The target is an ASCH domain-containing protein from Hyphomicrobiales, possibly a single domain of it: MPDECDAIISIRPNFADAILNGTKTIELRRRIPQIANGSRLWIYATRPTAAVVGVVTITDVDRAHPSEIWQRHKYEVGLDHASFKEYFHGAQEAVAISLEAAERVEPISMSKLRKIRDRFHPPQVLVRLTDSEARALQKLAKR

The starting design is a 71-residue minibinder: MSEAEKKLVARFKKEVATLSDDTLASALVKAVDNAGEDSVAERYFWALEDELKERGFDIEEVFDLYSEPII

Predicted complex (target, then binder):
């Protein structure tokens, strides 16, 4: 059975805010690496925020054709059908990541993240953390 | 650094030096999410980054230009 882990995920600031205020409970991707339910996602809000701003817990990962993902999740994804179709244009798969337990943290800057992992760069999609990196990140978040 | 690690670094340096700017930039973007998975992947990512810097590129600009949009 795959182990739960911590990971960092890149999300646009407006969608990150929606996740952290509880109005968006599904995050959409064309593709993600394998990640277990119960894993924690640290939300890196992209520019202009450019910081980790919160953490959520994965409850489910639904992988299907985009039309099926829309049918199942449209009321939770936080974007309209036209935007959804544009994002998934030509894609044969979409991933809906169900999220819970959203918690805001004091923003953790790139300079602080680079103390945890040398030469850290925000992920294109998602990057896993080692257990020691996850503990270090959690300590920064408990400020 | 071990002799095996030195050989790996030298091999990657040679490999990335042969790539075009476009191929190098695309490879950097593809490699970033895997860099934390093991030391070989990390060394490859660093070699790509170092070669782009050597050629005078701004790494943040490379990511801005070559990354796919997210939502």
């Amino acid at each position: 059975m795959p182990d739960e882990c911590d990971a960092i995920i890149s999300i646009r600031p407006n969608f990150a805010d929606a996740i952290l205020n509880g109005t968006k409970t599904i995050e959409l991707r064309r593709r993600i690496p394998q990640i277990a339910n119960g894993s924690r996602l640290w939300i890196y809000a992209t520019r202009p925020t450019a910081a980790v701003v919160g953490v959520v817990t994965i409850t489910d990962v639904d992988r299907a054709h985009p039309s099926e993902i829309w049918q199942r999740h449209k009321y939770e994804v936080g974007l309209d059908h036209a935007s959804f179709k544009e994002y998934f244009h030509g894609a044969q798969e979409a991933v809906a990541i169900s999220l819970e337990a959203a918690e805001r943290v004091e923003p953790i800057s790139m300079s602080k993240l680079r103390k945890i992992r040398d030469r850290f760069h925000p992920p294109q999609v998602l990057v896993r953390l080692t257990d020691s990196e996850a503990r270090a990140l959690q300590k920064l978040a408990k400020r | 650094m071990s002799e095996a690690e030195k050989k790996l670094v030298a091999r990657f340096k040679k490999e990335v030096a042969t790539l075009s700017d476009d191929t190098l930039a695309s490879a950097l973007v593809k490699a970033v999410d895997n860099a934390g998975e093991d030391s070989v992947a990390e060394r490859y990512f660093w070699a790509l980054e170092d070669e782009l810097k050597e050629r005078g590129f701004d790494i943040e600009e490379v990511f801005d230009l070559y990354s796919e949009p997210i939502i």

The site is made mostly of target loops and is rich in arginine. Binder helices lie against the target stretch from R119 to R128, with acidic side chains meeting target R47, R119 and R128. The binder's C-terminal tail reaches past target R30 to a hydrophobic patch formed by target L28, L79 and Y87.

Every structure and outcome here is computed, and none is a measurement of binding. Mutations always refer to the binder, and each mutant is compared with the baseline, the best design up to that point.

What happens with E37D in helix 2 and E60N in helix 4?

Result: The pair is predicted to be neutral, and the starting design remains the baseline. The shorter aspartate loses the salt bridge to target R128, while the asparagine only grazes target H121, to which the glutamate was hydrogen bonded. Neither original contact seems essential.

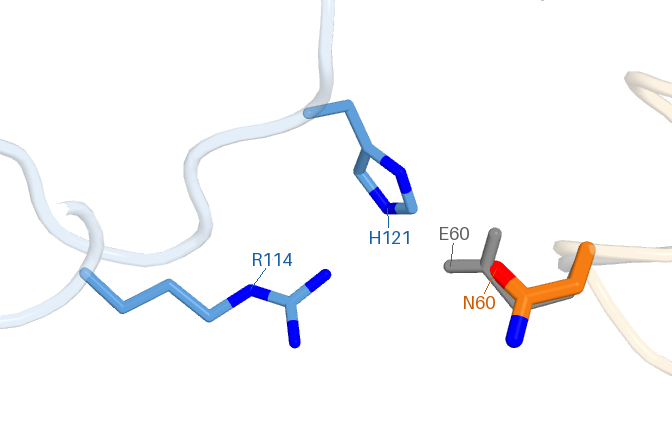
E60N beside target R114 and H121, with the old side chain in gray, the new one in orange and target residues in blue. The close-ups each come from a single predicted structure, whose polar contacts are dashed; some don't hold up in repeat predictions, and the text doesn't count them.

What about D33S in helix 2, with I71A at the tip of the tail?

Result: This mutant is predicted to be strongly deleterious and is dropped. In the baseline, binder D33 hydrogen bonds to the backbone of target Q124, V125 and L126, and binder I71 rests on the hydrophobic patch. The mutant cannot be placed reliably on the target, so its contacts are unknown, and either mutation could be responsible.

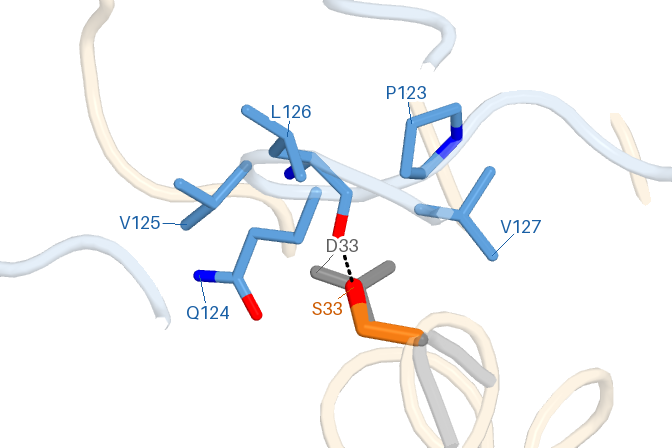
D33S beside target P123 through V127.

How does the design respond to D33G together with D50P in helix 3?

Result: The combination is expected to hurt badly. No trustworthy binding arrangement emerges, so we can reason only from what is removed. Glycine has no side chain to reach the target backbone, and proline cannot make the salt bridge that joined binder D50 to target R119. Both also tend to disrupt helices.

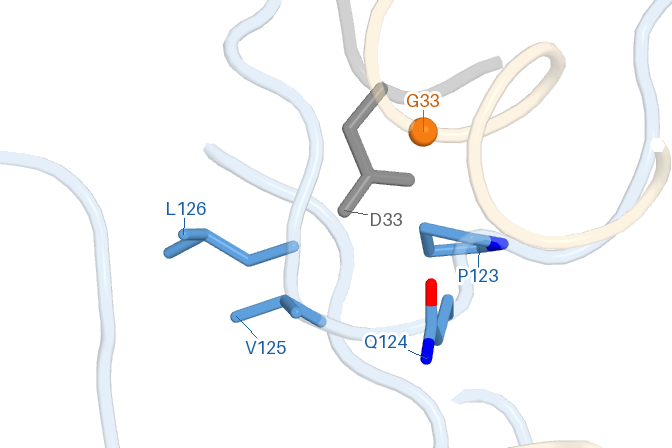
D33G beside target P123, Q124, V125 and L126.

Suppose D33S comes with F63Y in helix 4 and I71P in the tail?

Result: These mutations are computed to be unfavorable, and the baseline stands. They alter the aspartate that binds the target backbone, the ring against target H121 and the residue on the hydrophobic patch. The binder's placement is again too uncertain to show what the replacements do.

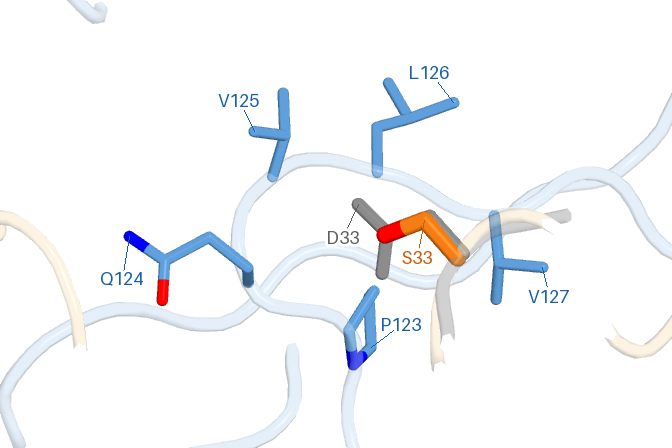
D33S from this triple mutant, with target P123 through V127.

What if helix 4 takes both F63L and D64W?

Result: The exchange is predicted to be harmless, but brings no clear gain and is not kept. Leucine still lies against target H121, and tryptophan trades a salt bridge with target R47 for packing against it. Binder F45, E49 and I59 gain contacts with target H121, while binder S67 and E68 let go of target Q124 and R30, respectively. The gains and losses may cancel.

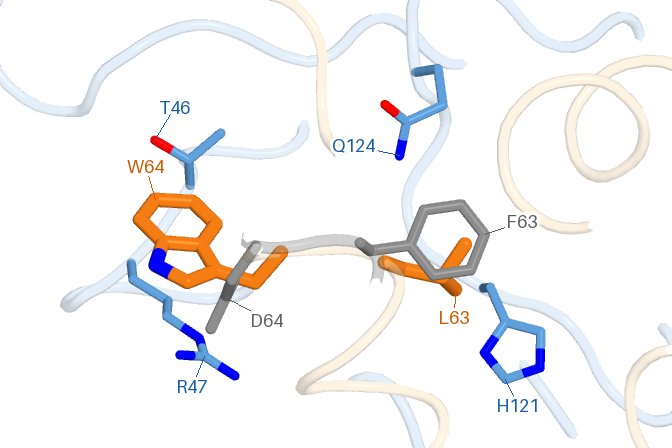
F63L and D64W near target T46, R47, H121 and Q124.

What do L28F in helix 2 and I71L in the tail do together?

Result: They are predicted to be beneficial, and this mutant becomes the baseline. Binder L71 keeps the contacts with target L28, L79 and Y87 and adds target F15, perhaps because leucine branches farther from the backbone than isoleucine. Binder F28 only brushes target H121, which gains binder F45 and E49 as partners and loses V32 and E60. Better filling of the patch is a plausible explanation, although neither mutation is tested alone.

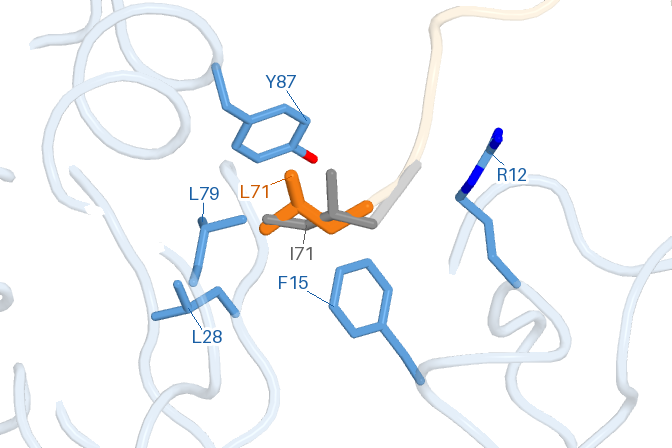
I71L among target R12, F15, L28, L79 and Y87.

How does the complex fare with E42Q in helix 3, F63D in helix 4 and S67G in the tail?

Result: This set is predicted to stabilize the complex, and all three mutations join the baseline. Where phenylalanine packed against target H121 and Q124, aspartate hydrogen bonds to both, which may suit these polar residues better. Glycine gives up the serine's hydrogen bond to target Q124, and binder position 42 has no lasting contact before or after. Elsewhere, binder V32 gains target H121 and P123, and binder E60 meets target R47. The credit cannot be divided among the mutations.

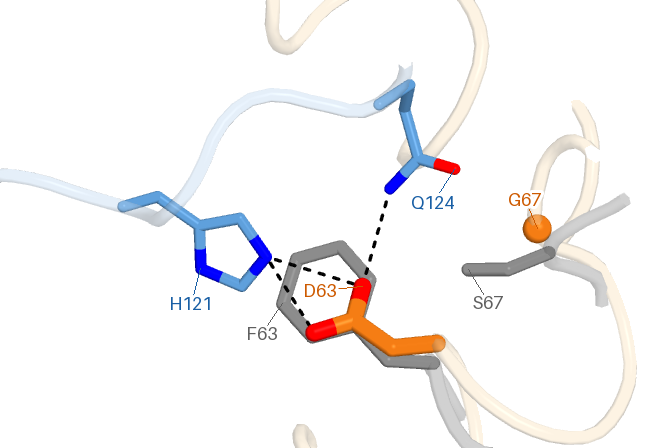
F63D and S67G beside target H121 and Q124.

What follows from V32Q in helix 2, E60D in helix 4 and I70V in the tail?

Result: The mutant is predicted to be harmful and is set aside. Binder I70 spans target S10, I11, R12 and R29, whereas valine reaches only R29, and its tail neighbors E68 and P69 lose packing too. Glutamine adds hydrogen bonds to target H121 and Q124 but leaves P123, while aspartate stays against target R47. A looser tail may be part of the cost, despite the added hydrogen bonds.

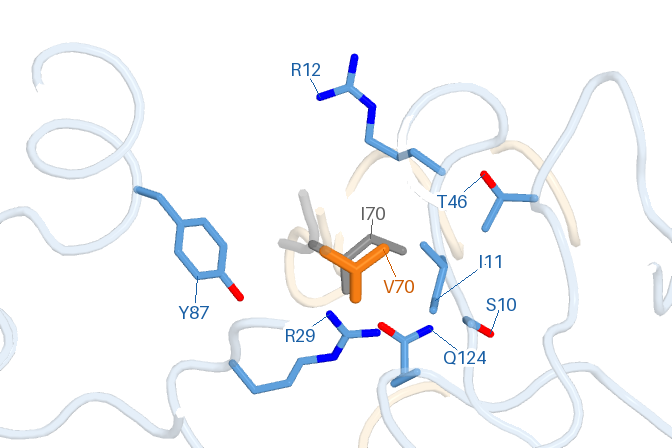
I70V with nearby target residues, including S10, I11, R12 and R29.

And if F28L restores the original leucine, alongside D63R and E68D?

Result: Together they are computed to be highly unfavorable. Leucine loses the ring's contact with target H121, and binder V32 parts from target H121 and P123. Binder D68 keeps a salt bridge to target R31 and touches R30, but releases Q124 and V125. The arginine hydrogen bonds to target P122, P123 and Q124, yet it also brings positive charge to an arginine-rich site, which may offset those bonds.

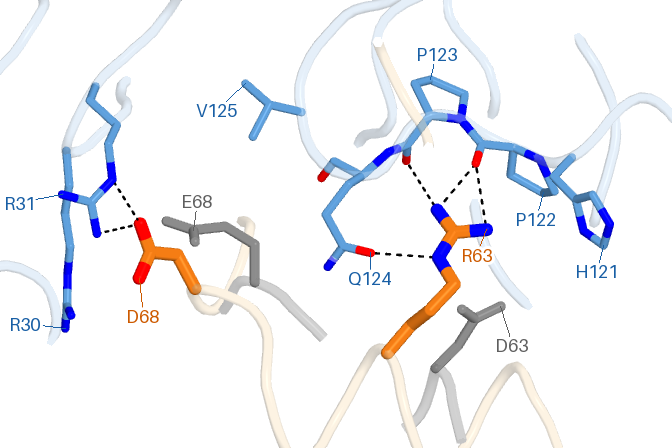
D63R and E68D with target R30, R31 and H121 through V125.

What is the effect of D33N, paired with P69V in the tail?

Result: The pair is predicted to destabilize the complex severely. Asparagine still bonds to the backbone of target Q124 and V125, but loses L126 and the packing against P123. A carboxylate can accept hydrogen bonds from backbone NH groups through both oxygens, and the amide swaps one oxygen for a donor, which probably fits this loop less well. Valine keeps the backbone bond to target Y87 while its packing moves from target R30 to Y87, so it may contribute too.

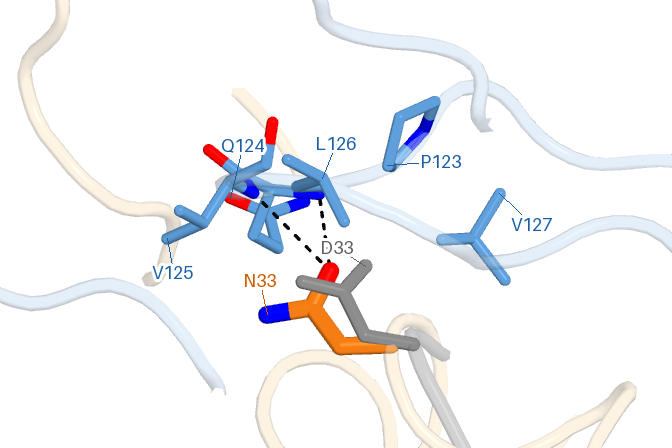
D33N against target P123 through V127.

Where do V29F and D33S in helix 2, plus L71A, leave the design?

Result: A large loss is predicted, making this mutant strongly deleterious. Phenylalanine lies against target Q124, as valine did. Serine retains only the bond to the backbone of target L126, and alanine touches only target Y87, losing F15, L28, L79 and a backbone bond to R12. Both small residues appear too short to do their predecessors' work.

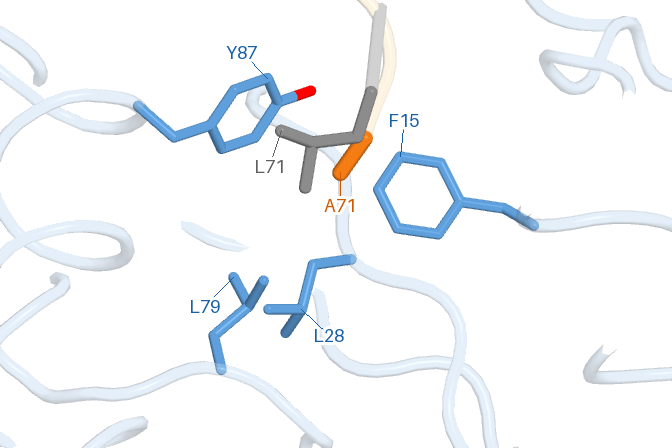
L71A facing target F15, L28, L79 and Y87.

How about E37L with L71R?

Result: These mutations are expected to hurt a great deal. Arginine keeps the backbone bond to target R12 and still touches L79 and Y87, but it loses target F15 and L28 and puts its charge near target K24. Binder E37 hardly touches target R128 in this baseline, and leucine makes no stable contact. A charge in the hydrophobic patch is therefore the likelier cause.

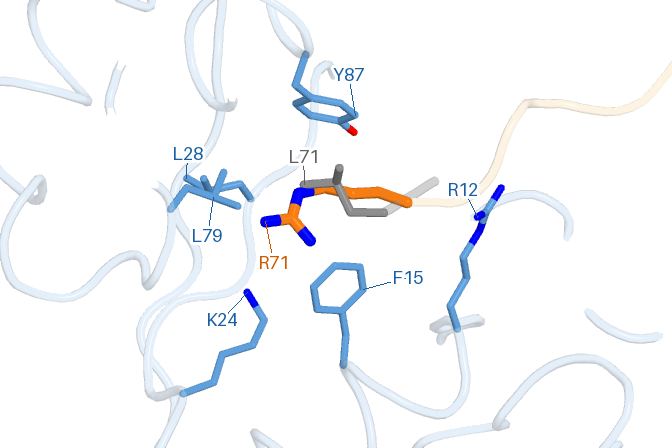
L71R among target R12, F15, K24, L28, L79 and Y87.

What if D33N is combined with E37M?

Result: The outcome is computed to be very unfavorable. Asparagine now bonds only to the backbone of target Q124, methionine finds no lasting partner, and binder E68 loses its packing against target Q124 and V125. Every mutant that replaces binder D33 fares poorly, whatever accompanies it. That points to the aspartate, though it is never changed alone.

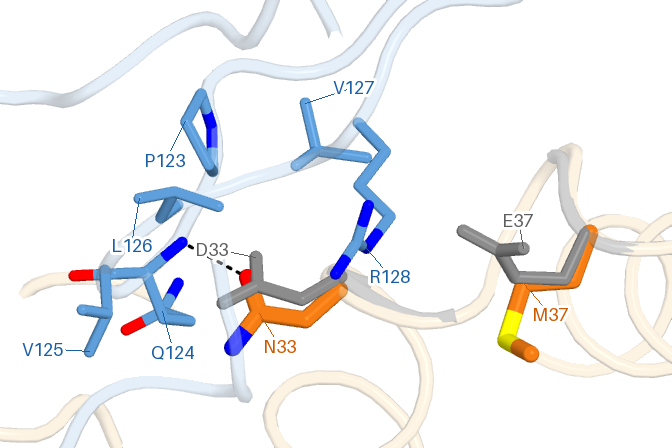
D33N and E37M along target P123 through R128.

What happens when helix 3 exchanges two acids for amides, E49Q and D50N?

Result: The exchange is predicted to be deleterious, so the baseline is unchanged. Both acids form salt bridges with target R119, which the amides merely skim. Binder E37 gains a salt bridge to target R128, evidently without making up the difference. Because the side chains keep nearly the same shape, their charge is probably what matters here.

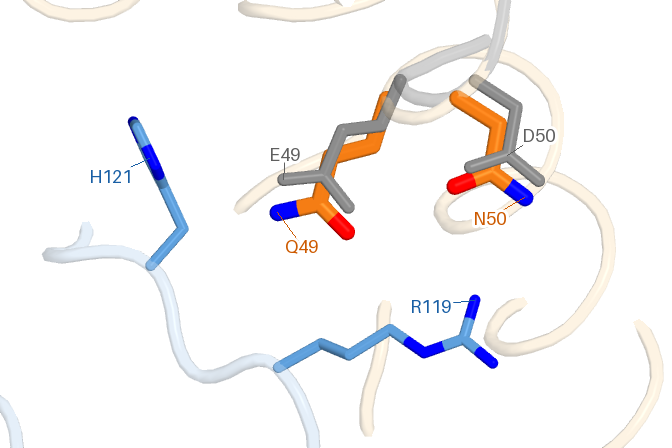
E49Q and D50N beside target R119 and H121.

What comes of D38S and S39R, where a loop leads into helix 3?

Result: This pair is expected to help, and both mutations enter the baseline. Neither position holds a steady contact with the target before or after, but neighboring binder E37 gains a salt bridge to target R128. A shift in local shape or charge might position that glutamate. The contacts do not fully explain the gain, since an earlier mutant loses the same bridge at no clear cost.

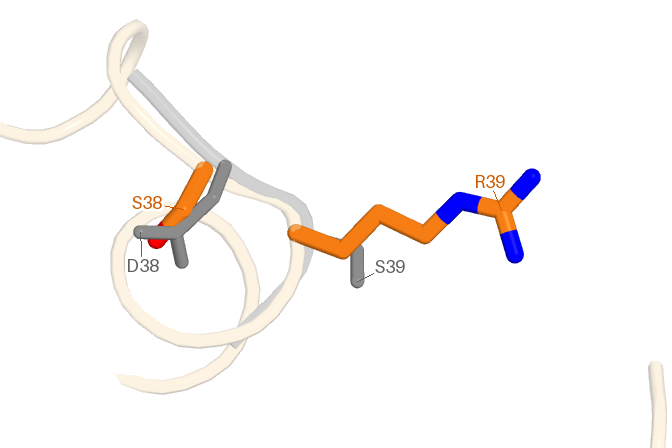
D38S and S39R, with no target residue near enough to be drawn.

How does this baseline take F45W in helix 3 and E60L in helix 4?

Result: The mutant is predicted to destabilize the complex and is not kept. Tryptophan stays against target H121, and leucine touches target P122 as well as R47. However, binder V32 loses target P123 and Q124, and binder D33 no longer packs against target L126. The new side chains may push helix 2 out of position, and removing an acid near target R47 may also cost something.

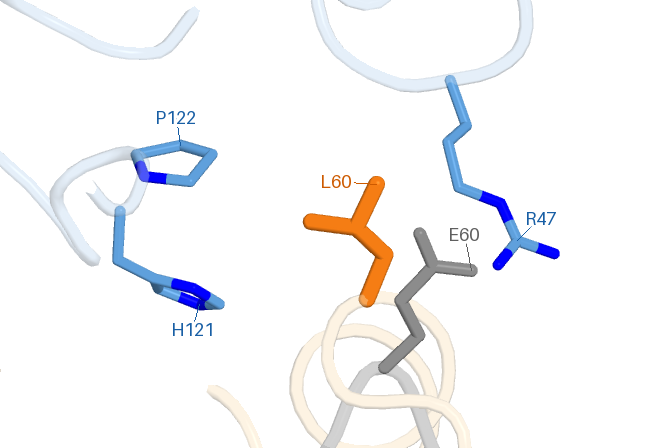
E60L near target R47, H121 and P122.

What do we get from E60S with E68D?

Result: These substitutions are predicted to be harmful. Serine scarcely reaches target R47, which the glutamate lay against. Aspartate preserves the salt bridge to target R31 and the backbone bond to Q124, but loses the packing against target Q124 and V125. This suggests that a glutamate's length can count as well as its charge.

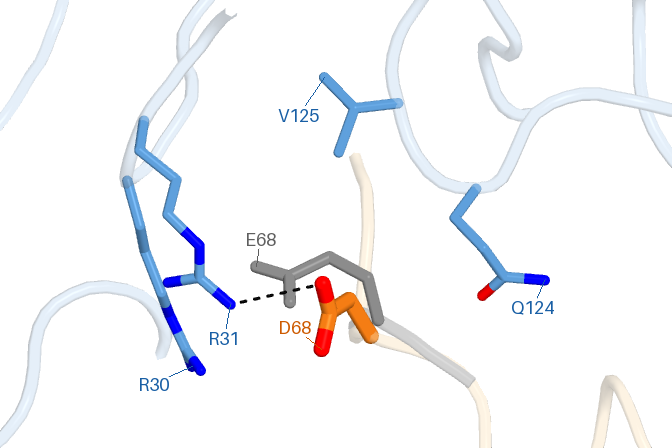
E68D with target R30, R31, Q124 and V125.

What about V32M in helix 2 with W46F in helix 3?

Result: The combination is computed to be strongly unfavorable and is discarded. Methionine keeps target H121 and Q124 but loses P123. Phenylalanine stays on target R119, adding a backbone hydrogen bond, but no longer covers target D118. Binder F28 and P69 also lose target H121 and R30, respectively. The longer methionine may crowd its neighbors, or the smaller ring may cover too little.

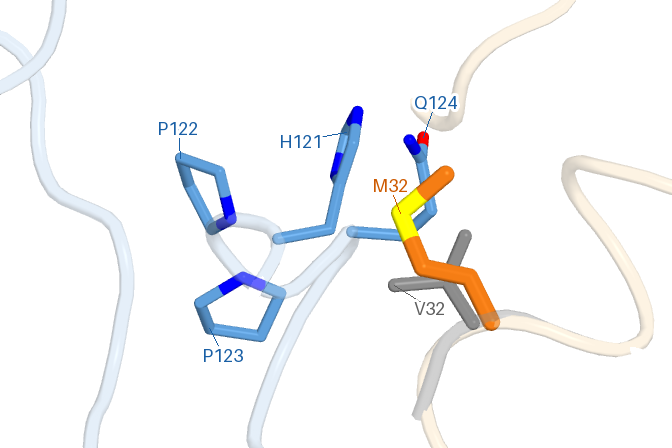
V32M beside target H121, P122, P123 and Q124.

The best design overall carries L28F, D38S, S39R, E42Q, F63D, S67G and I71L. It is predicted to be far more favorable than the start, and its interface is modelled with confidence.

Its sequence is: MSEAEKKLVARFKKEVATLSDDTLASAFVKAVDNAGESRVAQRYFWALEDELKERGFDIEEVDDLYGEPIL

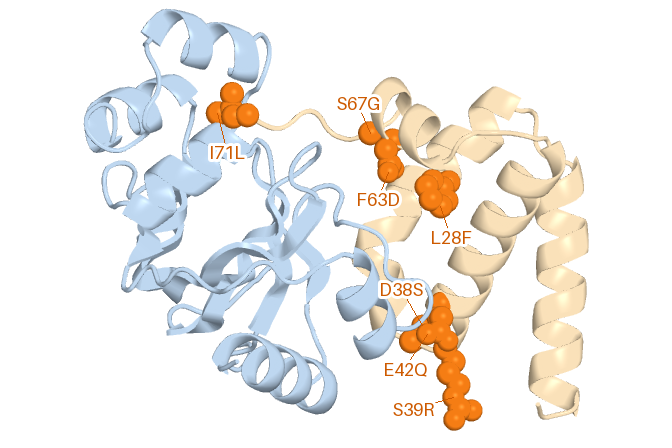
The whole final complex, with the target in pale blue, the binder in pale orange and side chains that differ from the start as orange spheres.

So what does this target want from a binder? The predictions most consistently favor an aspartate at binder position 33, bonded to the backbone of target Q124 through L126. They also favor a hydrophobic end to the tail, with leucine at 71 against target F15, L28, L79 and Y87, and isoleucine at 70 across target S10 through R12 and R29.

Around target H121 and Q124, the favored binder combines a compact V32, aromatic F28 and F45, and a hydrogen-bonding D63. Target R119 is best met by binder W46 and the acids E49 and D50, while glutamates at binder 60 and 68 have the reach to pack against target R47 and Q124, respectively. The salt bridges from binder E37 and D64 appear more dispensable.

Since the mutations come in groups, these preferences are inferences. With that caution, the predictions argue against replacing binder D33, even with asparagine, against shortening the tail's contacting side chains at 68, 70 and 71, against neutralizing the acids facing target R119, against extra bulk at binder 32 or 45, and against positive charge at binder 63 or 71.